Side-chain swaps in a minibinder against a Daldinia AA1-like domain-containing protein

The site on this AA1-like domain-containing protein from Daldinia posed a mixed chemical problem. Nonpolar side chains on its strands and loops lay among acidic groups and exposed backbone, so a binder had to cover greasy surface without stripping water from polar groups and leaving them unpaired. All structures and binding outcomes here were computed, and none was measured.

Target sequence: MHFSILAFATFVFGQEILPVDTWTLFNSSIACDLETCQYNFFTYKHNSRETSECFLKLTGTPSTRSLFVDQTCQPDAQHTLTVSWAPDQSVILCIADIHENSNAFYGFEMWEIGENRIAPNKTEYVWRAGEVPPLSTTLTRPAIASQ

Starting binder, 67 residues: PPDLRRMTIPELEQYLAELNAELAALEAEGDGAPDPAERKRLMRLVSEARLATKAEIRRQRRREAAQ

Structure prediction before any mutation:
């Protein structure tokens, strides 16, 4: 009963969890003052070739270590943003599409963010909601991308 | 990788505990890691799985409360 999740997955035929798209975040900015952070970015979806915008101002900063779950984006409310700040002041964003029931995760280092900074473009695999990005298929590398 | 939607809340909590332990192990490697870039990439992947697991627990508890 002690199979490592990572080791077990390398030998399972018929791995059913595959990414469904890739999304590129661009023009991304995350800026904080003492009490709030503003999150603004555009998401380009490679399958549909559509672009959406998310802007949110949320109370809570890296120093308060706030977690925000499923906050509705503005203006494009079909998306939600989940924000998780790490102790090193890096941040993980999860962008979810509530119509497609899919999401993608993006990491930003502390030097990529801040007032008057635009972070580099970031492209990530898109997963169905409730599917974990495949640690086991990434046993040191992700191997699979698909439509 | 597990399909979180098929797991019960106790199973998800156990999986979350395993992810926390993996993250702690990666953090403990520190300067001793043979490939620091890979260690950082793995820490991010584990952190993403941790976040997805917490989100699924929240979704299942909301479904139970609505019944």

In the starting model, the binder's N-terminal loop lay along target residues Gly130 to Val132, while its second helix crossed the strands bearing target Ile92 and Phe105 and reached target Val69. Each variant was made from the best design so far, the incumbent, and compared with it.

1. Grafting P2I onto the starting design greatly improved its predicted grip on the target. Binder Pro2, in the N-terminal loop, had rested against target Val132, and Ile2 formed a backbone-to-backbone hydrogen bond with that residue. Proline has no amide hydrogen to donate, so freeing the backbone may have mattered more than the new side chain did. Binder Pro1 also gained contact with target Ile17, while binder Leu51 lost target Thr82. P2I was carried forward.

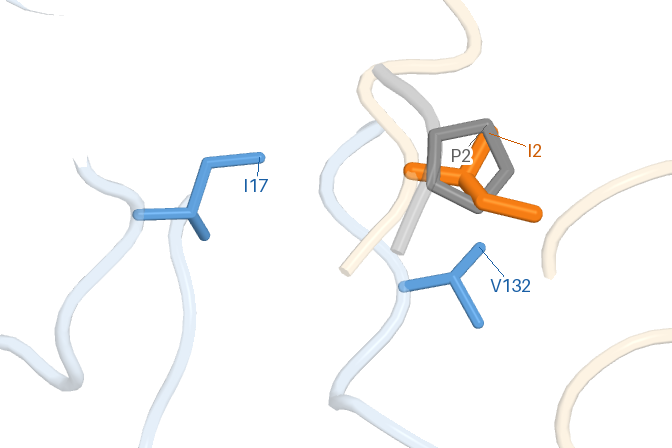
P2I is shown near target Ile17 and Val132, with the old side chain gray, the new one orange and target residues blue. These views use one predicted model apiece and draw its polar contacts as dashes; the description keeps to bonds found in a majority of the models.

2. The next change was P1Y, and the modelled hold on the target became looser. Binder Pro1 had touched target Ile17 and Pro134. The tyrosine kept Ile17 and spread over target Glu131, Val132 and Pro133 as the pose shifted, and binder Leu51 regained target Thr82. These contacts did not explain the decline, a reminder that touching more residues need not mean fitting better.

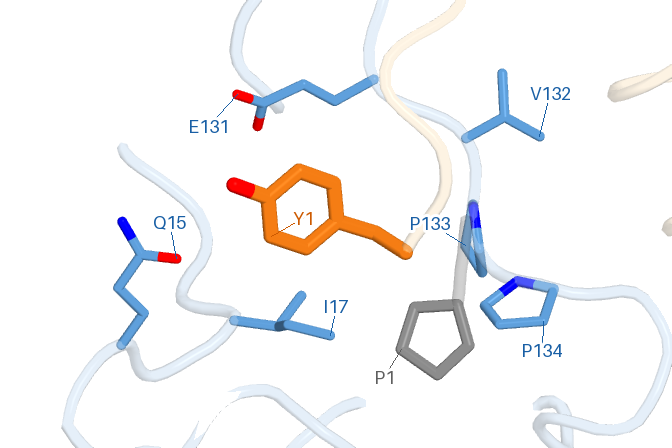
P1Y is shown with target Ile17, Glu131, Val132, Pro133 and Pro134.

3. Under R5A+R6A, predicted binding was far worse. In the binder's loop, Arg5 had lain against target Gly130 and formed a salt bridge with Glu131, whereas Arg6 had no consistent partner. The variant could not be placed reliably on the target, so there were no new contacts to interpret. Lost packing at position 5 was one plausible cause, but the two swaps could not be separated.

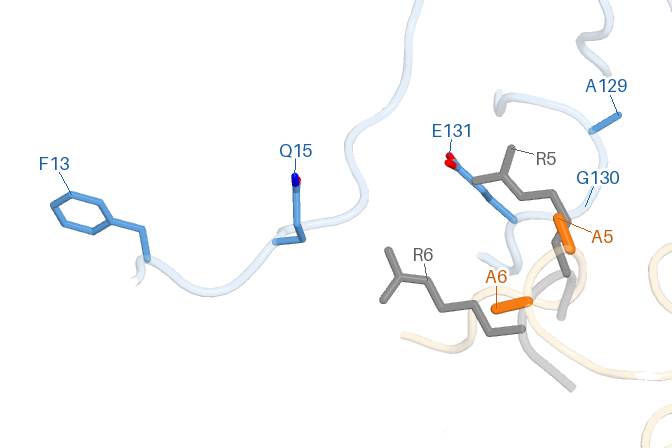
R5A+R6A is shown near target Ala129, Gly130 and Glu131.

4. For R44Y, the model expected binding to fall. Binder Arg44, on the second helix, had paired with target Glu124. Tyrosine instead lay against target Ile92, Gly107 and Glu109 and hydrogen-bonded to Glu109, while binder Lys40 gained a hydrogen bond to target Ser90. Apparently these additions did not repay the loss of a positive charge beside an acidic patch.

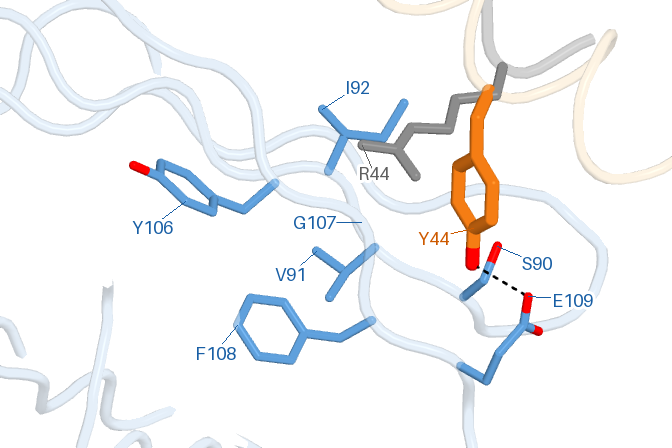
R44Y is shown among target Ser90, Ile92, Gly107 and Glu109.

5. When the binder underwent R5L, its complex was predicted to form far more readily. Leucine gave up the arginine's salt bridge to target Glu131 but covered target Ala129 as well as Gly130. Such small residues leave a shallow surface, which probably suited a compact nonpolar side chain better than a long, charged one. The pose shifted too, bringing binder Ala52, Ala55 and Arg58 against target Phe105, Val69 and Leu67, respectively, and removing a close approach between the like charges of binder Asp3 and target Glu131. The incumbent now carried P2I+R5L.

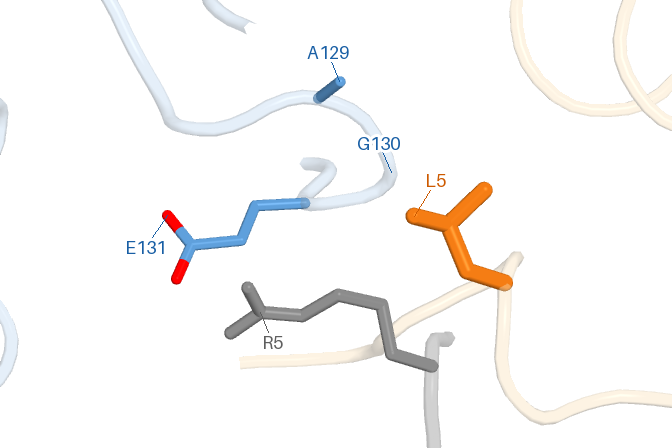
R5L is shown beside target Ala129, Gly130 and Glu131.

6. Here is what L5A+R58K did to the incumbent: it sharply lowered predicted affinity. Alanine at binder position 5 lost the leucine's contacts with target Ala129 and Gly130. On the second helix, Lys58 kept the arginine's contacts with target Leu67 and Val69 and added a hydrogen bond to the Leu67 backbone. The visible loss was thus in the loop, although the lysine could also have contributed.

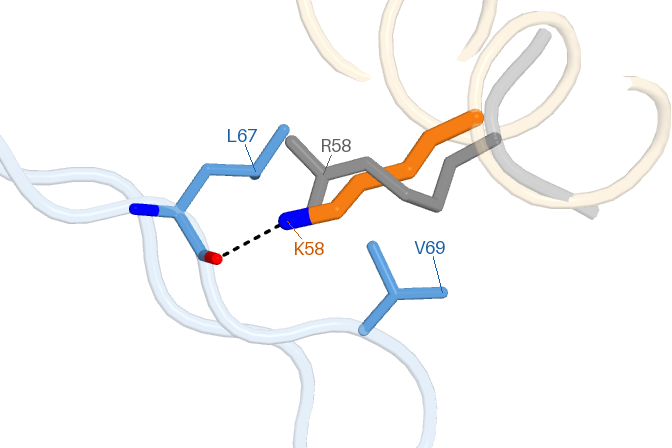
R58K is shown with target Leu67 and Val69.

7. Adding L4F+L19Y to the incumbent greatly loosened its computed grip. Binder Phe4 retained the backbone hydrogen bond to target Gly130 and the contact with Val132, but no longer nestled against Gly130. On the first helix, Tyr19 lost the leucine's contact with target Leu135. In the shifted pose, binder Ile2 lost its backbone bond to target Val132 and binder Ala52 left target Phe105. New contacts from binder Leu45 to target Leu135 and binder Arg62 to target Val69 did not compensate. Either ring may have been too bulky for its place.

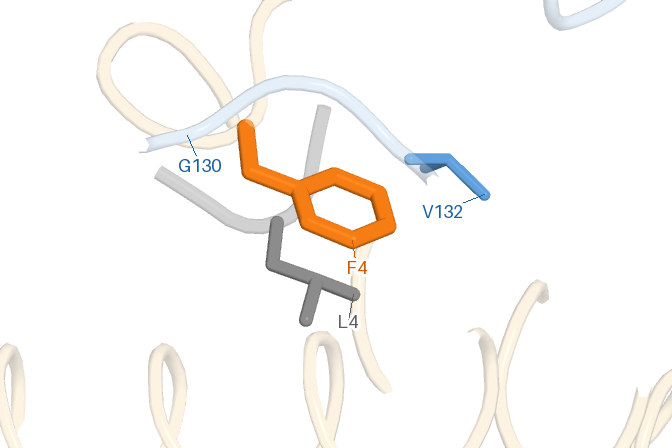
L4F is shown next to target Gly130 and Val132.

8. With the change to I2M+L51F, the predicted hold became far looser. Binder Ile2 had both touched and hydrogen-bonded to target Val132, and binder Leu51 had sat among target Thr82, Ser84, Ile92 and Phe105. No trustworthy arrangement of the new complex emerged. A rigid ring might have overcrowded that patch of strands, but an effect of the methionine could not be excluded.

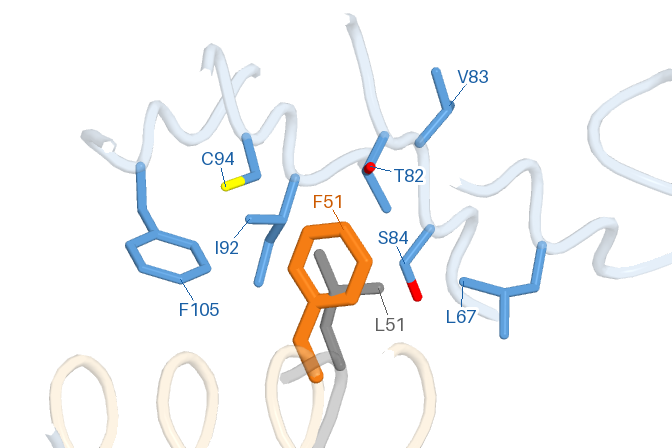
L51F is shown among target Thr82, Ser84, Ile92, Cys94 and Phe105.

9. Under R58F, modelled binding was essentially unaffected. Binder Arg58 had reached target Leu67 and Val69, whereas phenylalanine touched only Val69, and binder Arg62 gained a salt bridge with target Asp70. Position 58 therefore seemed not to require a charge, though a loss and a gain may have offset each other. The incumbent stayed.

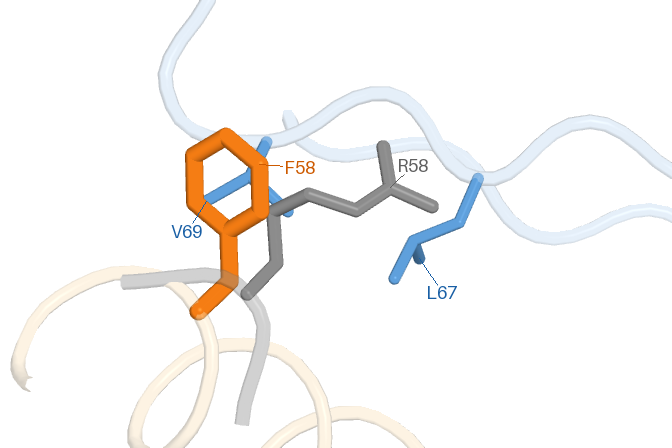
R58F is shown beside target Leu67 and Val69.

10. For D3H+L19G, binding was expected to fall steeply. Binder Asp3 had only grazed target Gly130, and histidine settled against Glu131, while Gly19 kept just a trace of the leucine's contact with target Leu135. The pose moved, and binder Arg44 gained a hydrogen bond to the backbone of target Phe105. Glycine removes nonpolar surface and tends to destabilize helices, which made it a reasonable suspect, but neither swap was tested alone.

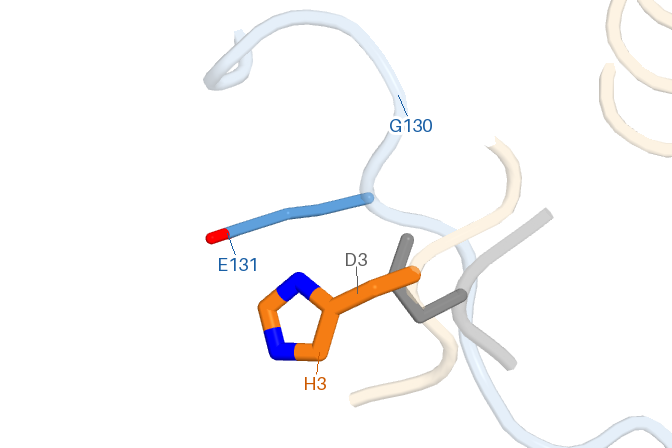
D3H is shown with target Gly130 and Glu131.

11. Once the binder took on P1H+R58V, the complex was predicted to form more readily. Both positions actually touched less: His1 only brushed target Ile17, where proline had rested, and Val58 kept target Val69 but lost Leu67. The pose shifted, however, and binder Arg62 hydrogen-bonded to the backbone of target Val69. Better seating of the helix end may explain the gain, which could not be assigned to either swap. Both joined the incumbent.

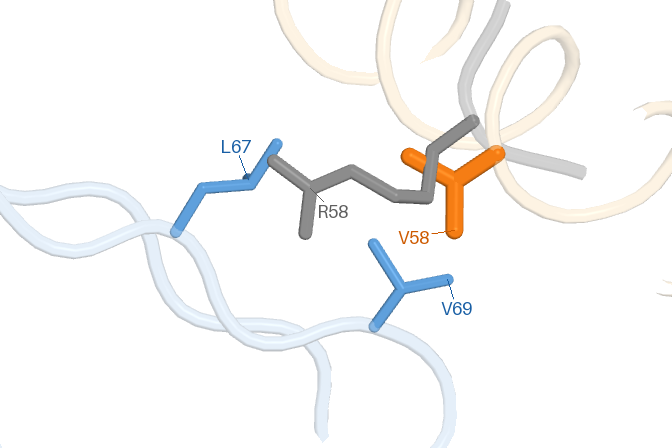
R58V is shown near target Leu67 and Val69.

12. What E29A+L42R did was leave predicted affinity about unchanged. Binder position 29, on the first helix, had no lasting target contact as glutamate or alanine. Position 42, on the second, went from none to a glancing touch on target Ser136. Both apparently lay outside the working interface, and neither swap was kept.

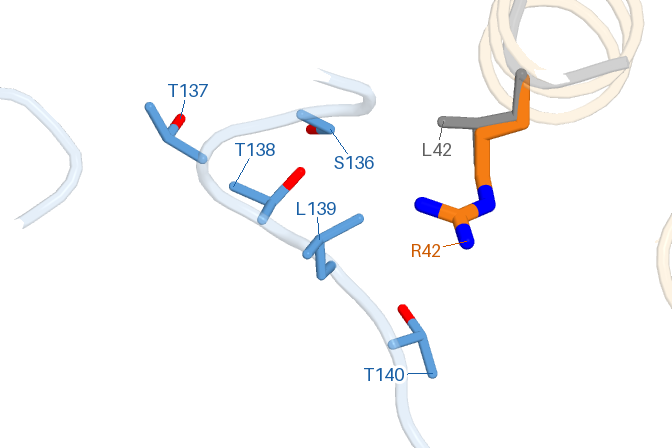
L42R is shown alongside target residues Ser136 to Thr140.

13. Grafting L26W+L42D onto the incumbent left its modelled grip much the same. Neither binder leucine had engaged the target consistently. Trp26 now skimmed target Leu139 and Asp42 lay against it, while binder Ile2 lost its packing against target Val132. Aspartate is a poor partner for leucine, so the added peripheral contact probably offered little. The incumbent was retained.

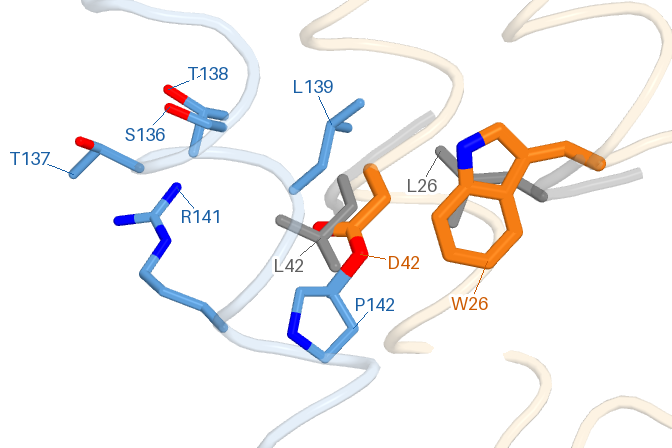
L26W+L42D is shown with target Ser136, Leu139, Arg141 and Pro142.

14. The change Y15R made the computed hold neither clearly tighter nor looser. Binder Tyr15, on the first helix, had lightly touched target Val132 and Leu135, and arginine kept only a faint contact with Val132. Binder Arg44 switched its salt bridge from target Glu124 to Glu109, suggesting that either acid could serve as its partner. The swap was not carried forward.

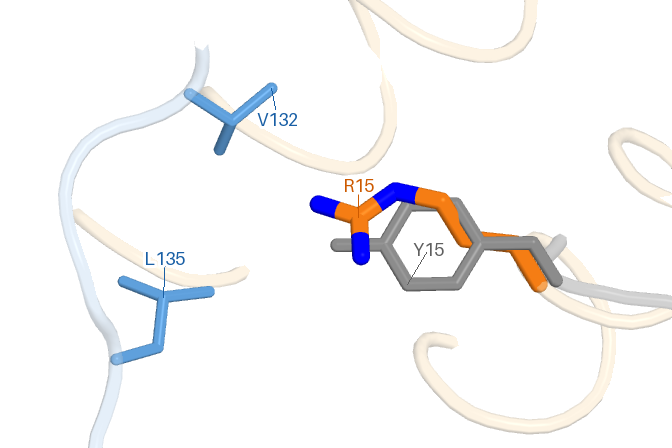
Y15R is shown near target Val132 and Leu135.

15. Under L5A alone, predicted binding was worse. Binder Leu5 had covered target Ala129 and Gly130, whereas alanine scarcely reached Gly130. This isolated the value of the leucine side chain and suggested that R5L had done more than remove an arginine. The decline was smaller than with L5A+R58K, but the incumbent had changed in between, so the difference could not simply be charged to the lysine.

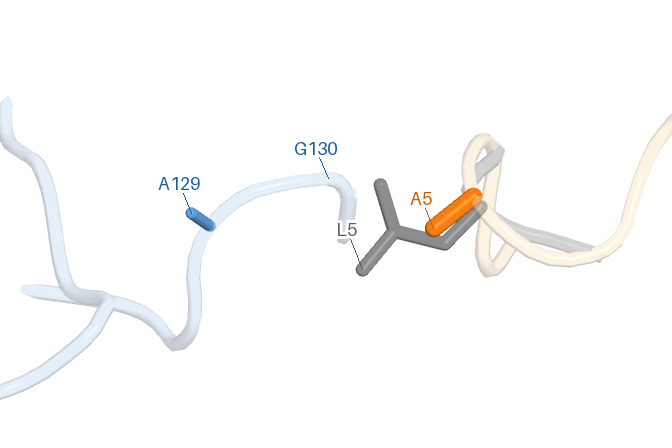
L5A is shown beside target Ala129 and Gly130.

16. For R62M, the model expected a large drop in binding. Binder Arg62 had hydrogen-bonded to the backbone of target Val69, and a methionine side chain cannot donate such a bond. The binder adopted a different pose, with Met62 against target Cys94 and Phe105. The arginine probably helped locate the end of the helix, while a nonpolar replacement favored another placement on the strands.

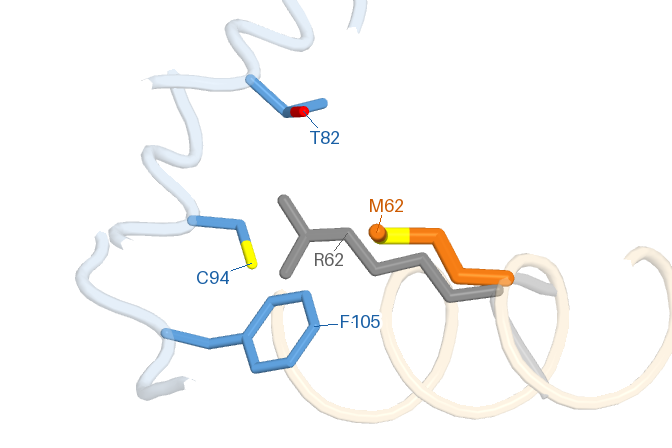
R62M is shown with target Thr82, Cys94 and Phe105, with the old binder laid onto the new pose.

17. When the binder underwent A55L, its complex was predicted to form far less readily. Both side chains touched target Val69, but with leucine the pose shifted. Binder Arg59 lost its packing against target Asp70, and binder Arg62 formed a salt bridge with that acid. Binder Arg44 traded target Glu124 for Glu109 and gained contact with Ile92. Alanine probably let the helix sit close to the target loop, where a larger side chain acted as a wedge.

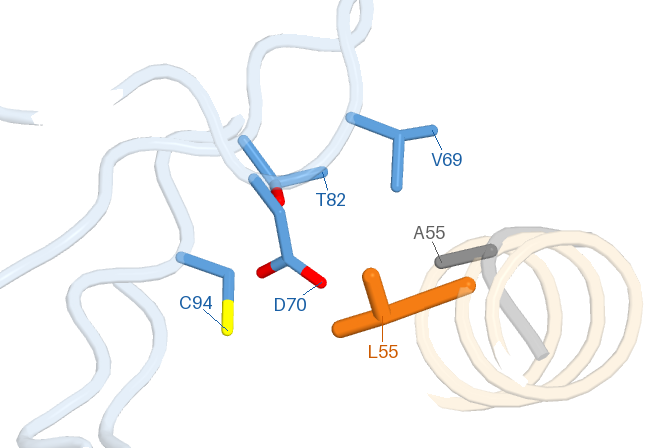
A55L is shown among target Val69, Asp70, Thr82 and Cys94.

18. As for L45Q, it kept predicted affinity roughly where it was. Binder Leu45, on the second helix, had made marginal contact with target Leu135. Glutamine touched it more fully, and binder His1 gained contact with target Gln15. These additions at the edge seemed to count for little, and the incumbent stayed.

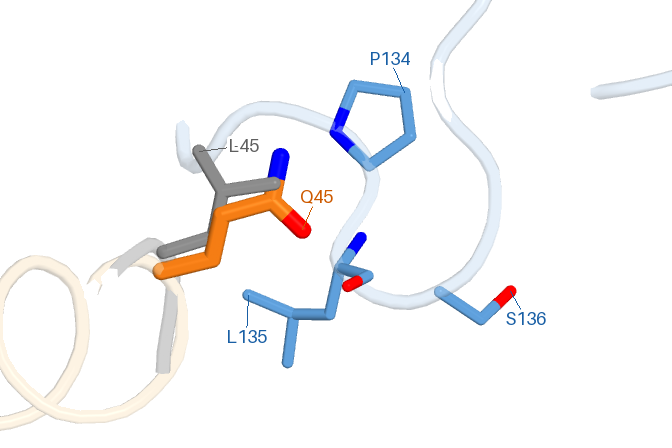
L45Q is shown next to target Pro134, Leu135 and Ser136.

The best design overall was variant 11, carrying P1H+P2I+R5L+R58V. It was predicted to bind far better than the start, and its interface was modelled with confidence.

Final sequence: HIDLLRMTIPELEQYLAELNAELAALEAEGDGAPDPAERKRLMRLVSEARLATKAEIVRQRRREAAQ

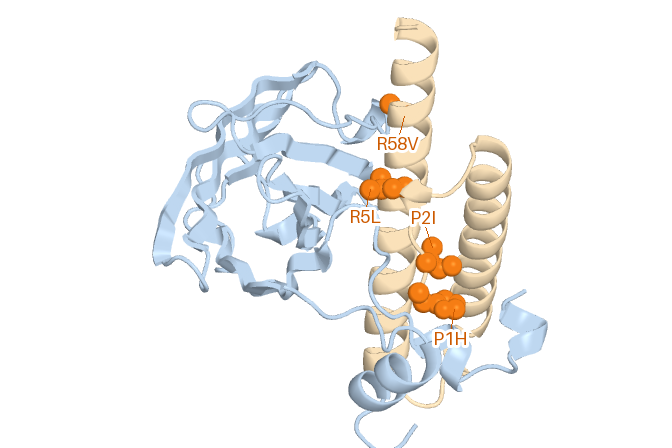
The whole final complex is shown with the target pale blue, the binder pale orange and the side chains that differ from the start as orange spheres.

The predictions favored a binder that held this target in two places. In the N-terminal loop, binder Ile2 and Leu4 made backbone hydrogen bonds with target Val132 and Gly130, and binder Leu5 covered target Ala129 and Gly130. Medium-sized aliphatic side chains suited this stretch, with a free backbone amide at position 2 and leucine preferred to arginine or alanine at position 5.

On the second helix, the favored pattern was a close-fitting, largely nonpolar middle with positive charges at both ends. Binder Leu51 sat on target Thr82, Ser84, Ile92 and Phe105, flanked by binder Glu48 and Ala52. Binder Ala55 and Val58 met target Val69, with position 55 best kept small and position 58 more tolerant. At one end, binder Lys40 and Arg44 paired with target Glu109 and Glu124. At the other, binder Arg59 paired with target Asp70, and binder Arg62 donated a hydrogen bond to the target's Val69 backbone.

The predictions argued against tyrosine at binder positions 1 or 44, extra bulk at 55 and a nonpolar replacement at 62. Aromatic rings at 4 or 51 and the loss of binder Leu19 were also suspect, though seen only in paired swaps. Changes at the peripheral positions 15, 26, 29, 42 and 45 made little predicted difference, even when they added contacts.